# A nanobody against methylmalonyl-CoA epimerase

A loop leucine, between a helix and a strand that both carry acidic residues, marked the centre of this site on methylmalonyl-CoA epimerase from a Chloroflexota bacterium. All structures and binding effects described here were computed, not measured.

Target sequence: MDQSPLAVHHIGVAVPSIDDAMHFYGEKLGLSLVESLELPERQLRVAFVKASNILIELLEPTDPDTTVARFIERRGPGLHHLCFGTPDIREHLRDLKDKGVELIDEAPRPGAQGEVAFLQPAAALGVLVELLQPAS

Starting nanobody: QVQLQESGGGLVQAGGSLRLSCVASGRPVSDLAIVWFRQAPGKERKFVAAIFKSRALYAESVKGRFTISRDNAKNTVHLQMNSLKPEDTAVYYCHSVDRYTLDEYWGKGTQVTVSS

Modelled complex:
Amino acid sequence: MDQSPLAVHHIGVAVPSIDDAMHFYGEKLGLSLVESLELPERQLRVAFVKASNILIELLEPTDPDTTVARFIERRGPGLHHLCFGTPDIREHLRDLKDKGVELIDEAPRPGAQGEVAFLQPAAALGVLVELLQPAS
Amino acid sequence: QVQLQESGGGLVQAGGSLRLSCVASGRPVSDLAIVWFRQAPGKERKFVAAIFKSRALYAESVKGRFTISRDNAKNTVHLQMNSLKPEDTAVYYCHSVDRYTLDEYWGKGTQVTVSS
């Protein structure tokens, strides 16, 4: 696979309320809303805002039993995950597995911006890393 | 490609109202996030309000006075501006970002002037 360097697609930020977060990200920082979605199967609301070169994904849990809600309970609102874009997520996951990287998702699943898969945080020194193959 | 065109600006006395329109072409407005920004002379553009699907978001300085809405049949987003203040004086821009390519589309702007 002939590739340019891997690009960051977005940074996920866990927030109690997207509306409240937009007072900072939208009003004070001037970032533009790209998309806002309800993801009922993940019990989340998400909003993407655009910085010049990447997106910020605001994640609002809609149920206290979500991983994002537990993240906020345990650590407070804040940086949740880092997402890298990939042109071929299945090939990338196979390559990572062959290199001994532990995966949360053995196969891609649907996400807000395309197919996604998470790696085990231990593989990335405690950072939750996501791969995304953008919808074409 | 997406093209955006604002209209509805003008001169109004403080306490008055205006209704801005942003007509989209190239794509259905139902598939777009439409964001209003405003820019006073010599200042940075500032967020005013945004709409995507049924979700509306507002800057704190306009909350309760401005209402954003979408008319899918006319492919248009409206910004109803009530209780206008001199500090609302600015060029108002309609903006959208393609969620896949991240290309940015800007309208040319419409002037709103609120006299005291």

Numbering runs sequentially along each chain and follows no antibody scheme.

## CDR2 against the helix and strand

In trial 1, F52→H in CDR2 was expected to improve binding, and it was kept. Histidine lay against target E35 and S36 as phenylalanine had, but added a hydrogen bond to the S36 backbone, while binder R55 gained a salt bridge to target E38. A polar ring probably suited this stretch of strand better.

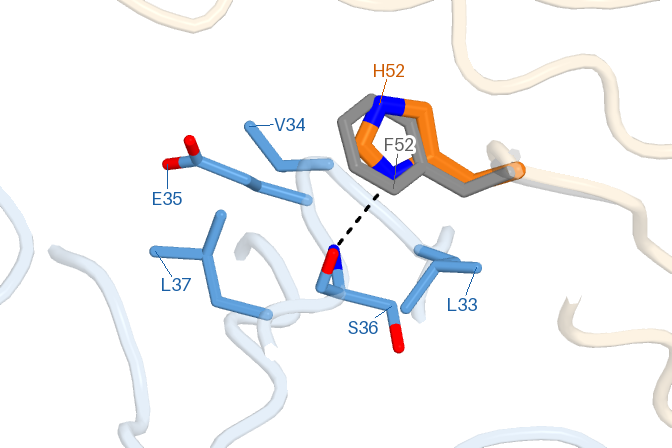
F52→H beside target L33 to L37, with the old side chain gray, the new one orange and target residues blue. The close-ups each come from a single predicted structure, whose polar contacts are dashed; the text follows the consensus of the predictions, so the two can differ.

Trial 2 changed the binder by L57→E, and a severe impairment of binding was predicted. This CDR2 leucine had rested on target D19, M22 and L33, whereas the variant could not be placed reliably. A carboxylate was probably unwelcome between two hydrophobic side chains and another acid.

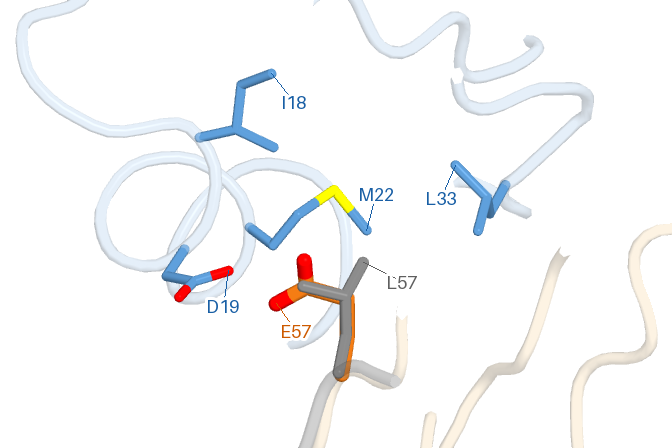
L57→E with target I18, D19, M22 and L33.

In trial 3, the L57→F variant's predicted affinity increased, and it became the best design so far. Phenylalanine kept the leucine's contacts and also reached target I18. Fuller coverage of this hydrophobic patch apparently outweighed binder R55's loss of contact with target S36 and E38.

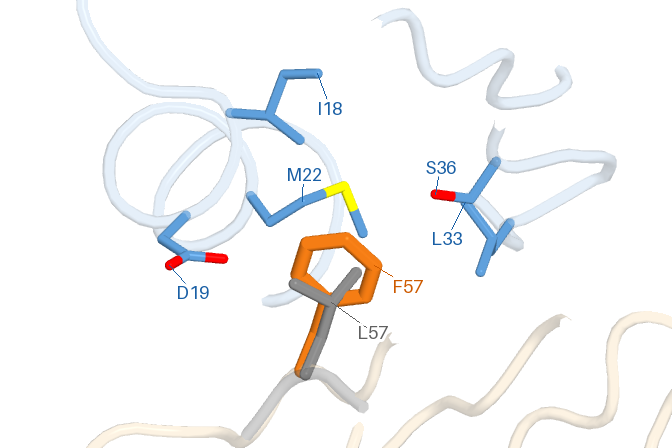
L57→F with target I18, D19, M22, L33 and S36.

With L32→I/F57→Y/E104→D in place in trial 4, modelled binding was about the same as for the best design so far, which was retained. Tyrosine covered the same patch and added a hydrogen bond to target S36. Binder position 32 in CDR1 had no steady contact before or after. In CDR3, D104 preserved the salt bridge to target K50, and L102 gained contacts with target K50 and N53. The additions brought no evident net benefit.

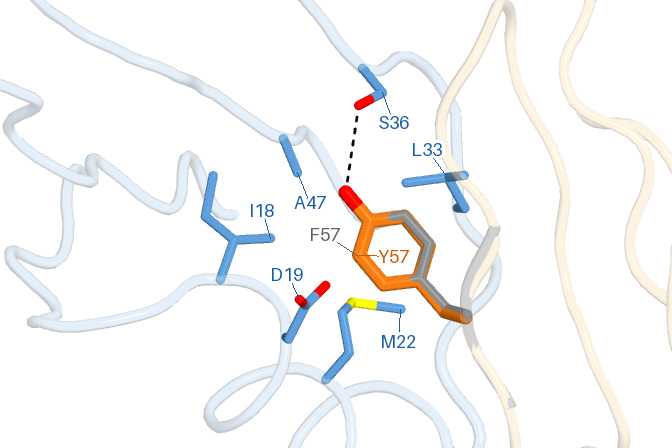
F57→Y with target I18, M22, L33 and S36.

## CDR3 and the polar side of CDR2

Given E104→D alone, the trial 5 variant was expected to roughly equal the best design so far in binding, and it was not kept. The shorter acid still paired with target K50 but no longer lay against it. A new backbone hydrogen bond between binder L102 and target K50 may have compensated.

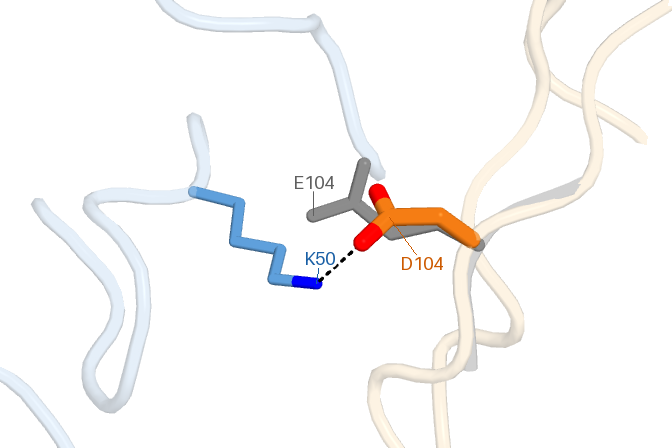
E104→D beside target K50.

With R55→K/H95→W/L102→P in trial 6, predicted binding went down sharply. Binder R55 had formed a salt bridge with target D19, H95 had hydrogen-bonded to target S32, and L102 had leaned on target K50 and L55. No dependable model of the new complex emerged. Tryptophan's bulk, proline's rigidity or lysine's shorter reach could each have contributed.

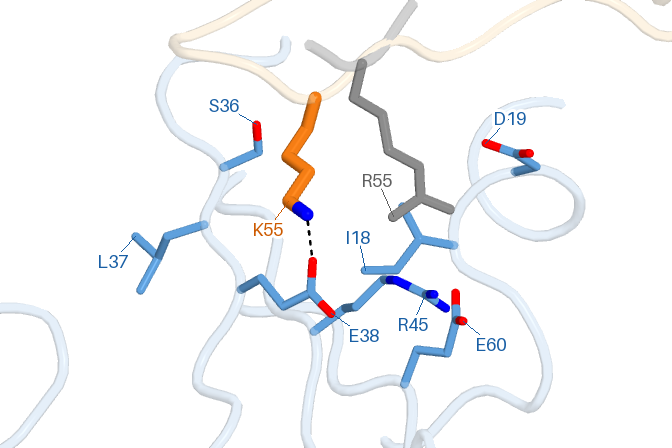
R55→K with target I18, D19, E38 and R45.

In trial 7, S54→D was expected to leave binding essentially as it was, and it was not carried forward. Neither residue at this CDR2 position made lasting contact with the target, which probably explained why the added charge mattered little.

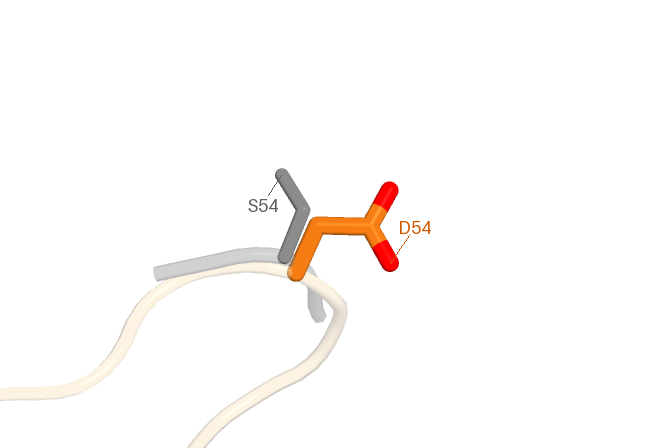
S54→D, with no target residue near enough to draw.

Trial 8 altered the binder by H52→S/Y100→W/L102→P, and weaker binding followed in the prediction. Serine still hydrogen-bonded to the backbone of target S36, and tryptophan in CDR3 exchanged target A135 for H9, Q113 and P134. Proline lost target L55 and only grazed K50, whose salt bridge with binder E104 also disappeared. A looser fit around K50 was a plausible cause, despite a new backbone bond to it from binder D98, but no substitution was isolated.

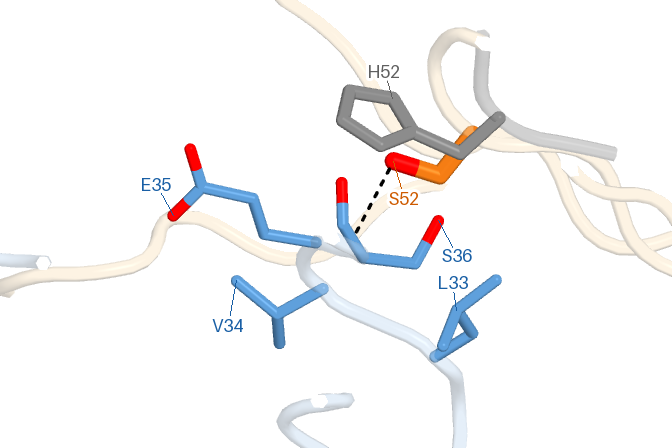
H52→S with target L33, V34, E35 and S36.

In trial 9, the R55→L variant's computed affinity decreased. Arginine had touched target I18 and paired with D19, although it sat near the like charge of target R45. Leucine merely brushed target S36 and E38. Binder K63 took up a salt bridge with D19, but this apparently could not replace a long cation in CDR2.

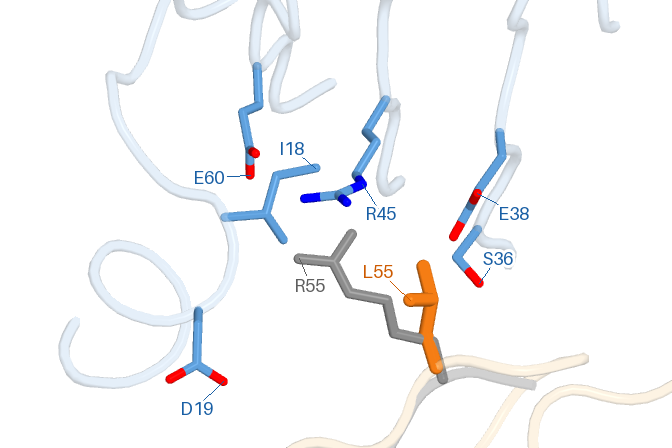
R55→L with target I18, D19, S36, E38 and R45.

## The rim of the interface

With V29→I in trial 10, predicted binding was close to that of the best design so far, so valine stayed. Neither side chain engaged the target steadily from this CDR1 position. Binder framework residue F37 lost contact with target S32 at no apparent cost.

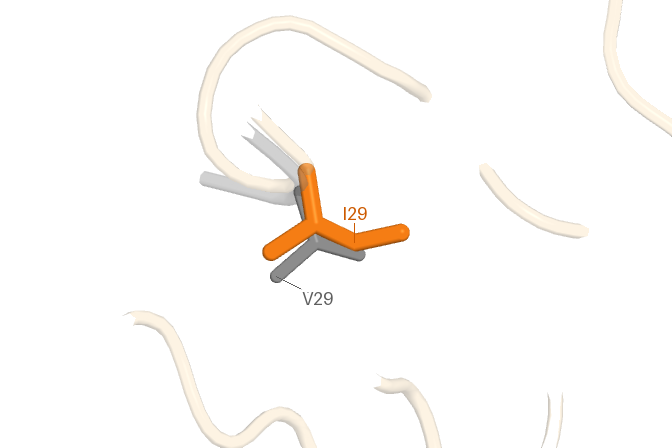
V29→I, with no target residue within drawing distance.

Given Y100→F, the trial 11 variant was expected to bind about as well as the best design so far, and it was not adopted. Both rings lay against target A135, suggesting that the hydroxyl contributed little.

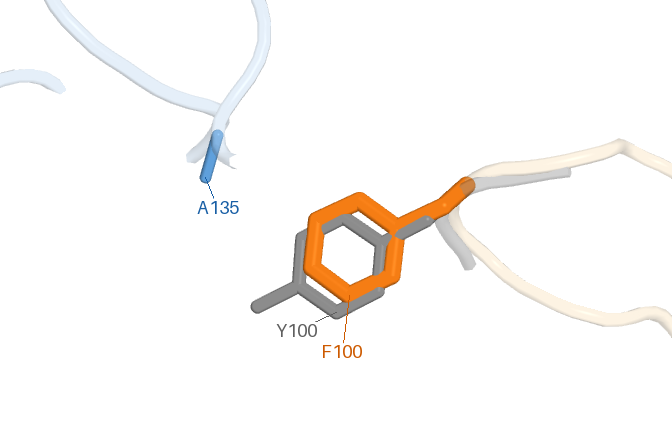
Y100→F beside target A135.

## CDR2 around target D19 and S36

With K53→R/F57→Y/Y100→L in trial 12, modelled binding stayed about level, and the set was not kept. Binder K53 had scarcely reached target S36, whereas arginine bonded to its backbone and paired with target E35. Tyrosine again hydrogen-bonded to S36. However, leucine left target A135 and only skimmed Q113, while binder R55 switched its salt bridge from target D19 to E38. Gains and losses may have cancelled.

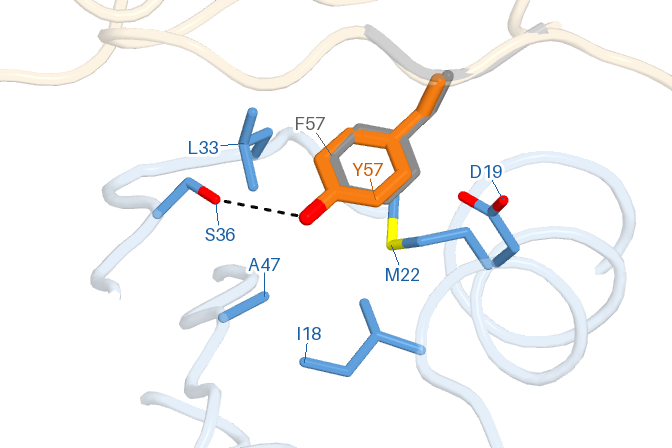
F57→Y among target I18, D19, M22, L33 and S36.

In trial 13, H52→N/F57→L/L102→Y was expected to weaken binding greatly. The original residues had held the target at E35 and S36, the L33 patch, and K50 and L55, respectively. The variant's placement was too uncertain to assign contacts. Leucine at binder position 57 had already fared worse than phenylalanine, but had allowed a defined complex, so the other substitutions probably shared in the loss.

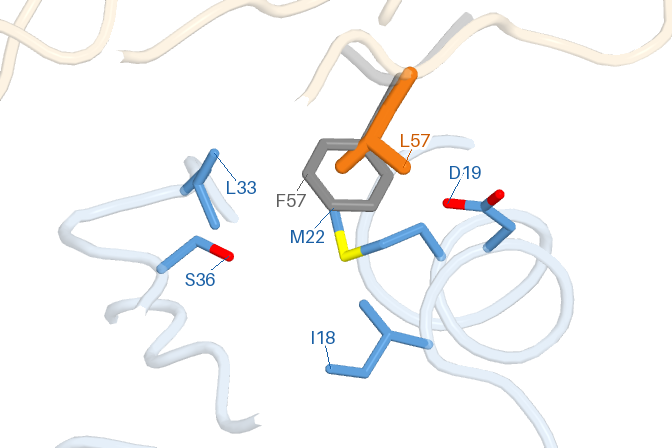
F57→L with target I18, D19, M22 and L33.

Trial 14 changed the binder by R55→Q/A56→N/E104→D, and the predicted result was impaired binding. Glutamine touched target S36 and hydrogen-bonded to E38 but gave up the D19 salt bridge. Binder position 56 remained at the fringe of target D19, and D104 behaved as it had alone. Losing arginine seemed the likeliest cause, though an effect of asparagine could not be excluded.

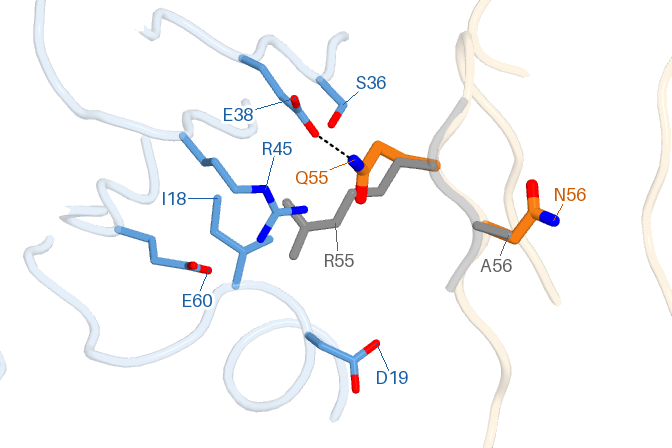
R55→Q/A56→N with target I18, D19, S36 and E38.

In trial 15, the R55→G variant's predicted affinity fell. Without a side chain, the position lost target I18 and D19 and found no other steady partner. As with leucine and glutamine, the missing positive charge offered a reasonable explanation.

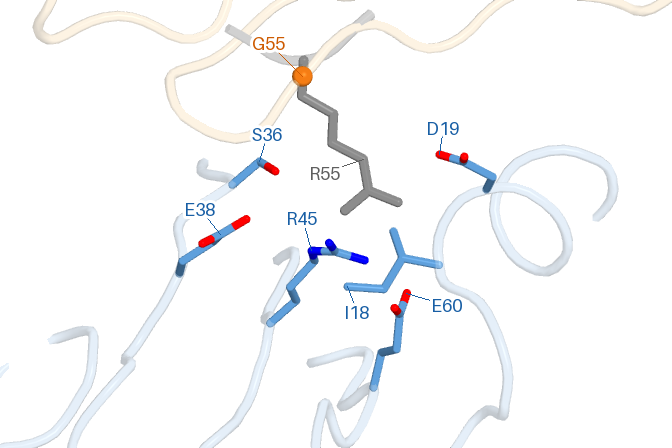
R55→G with target I18, D19, E38 and R45.

## The CDR3 salt bridges

With L32→I/R99→K/E104→D in place in trial 16, predicted binding was stronger than for the best design so far, and all three were kept. Lysine preserved arginine's packing and salt bridge with target E35, D104 still paired with target K50, and I32 made no steady contact. Binder L102 gained a backbone hydrogen bond to target K50 and contact with I54. These small shifts did not clearly explain the gain. Only R99→K was new to the trials, but it was never tested alone.

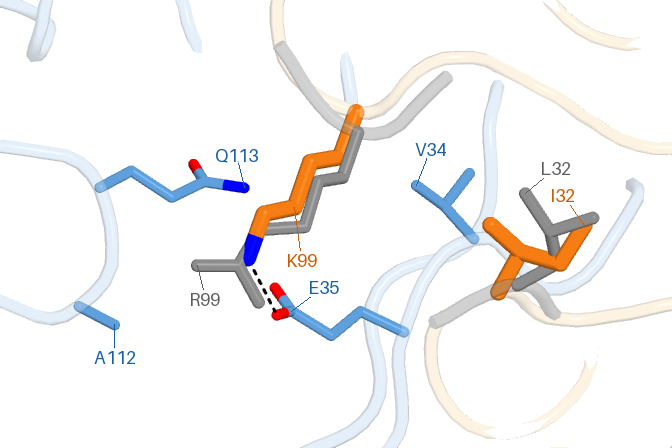
R99→K/L32→I with target V34, E35, A112 and Q113.

## The whole interface

The best design overall carried L32→I/F52→H/L57→F/R99→K/E104→D. It was predicted to bind far better than the starting nanobody, with a confidently modelled interface.

Final sequence: QVQLQESGGGLVQAGGSLRLSCVASGRPVSDIAIVWFRQAPGKERKFVAAIHKSRAFYAESVKGRFTISRDNAKNTVHLQMNSLKPEDTAVYYCHSVDKYTLDDYWGKGTQVTVSS

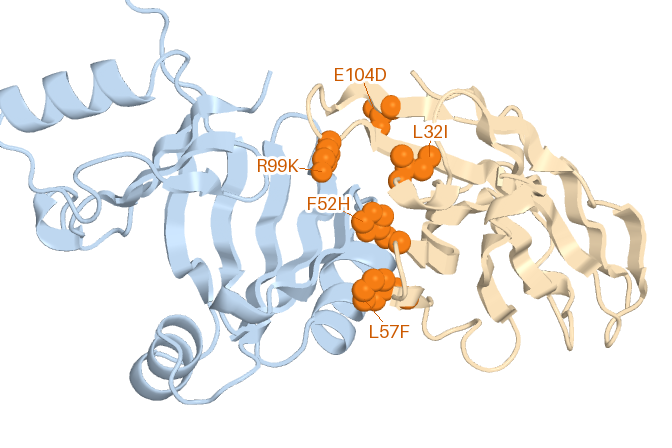
The final complex, with the target pale blue, the binder pale orange and side chains that differ from the start as orange spheres.

The predictions favored three features in the binder's CDR2: an aromatic ring at 57 over target I18, M22 and L33, histidine at 52 bonding to the target S36 backbone, and arginine at 55 within reach of target D19 and E38. In CDR3, they favored a cation at 99 facing target E35 and an acid at 104 facing target K50, with lysine and aspartate doing best in combination with binder I32. The best design also retained H95 against target S32, L102 against the target's K50 to L55 region, and framework contacts from F37 and F47, though none was tested individually.

The clearest things to avoid were an acid at binder position 57 and an uncharged residue at 55. Every combination that replaced binder L102 also lowered predicted binding, while single substitutions at rim positions 29, 54 and 100 made little difference.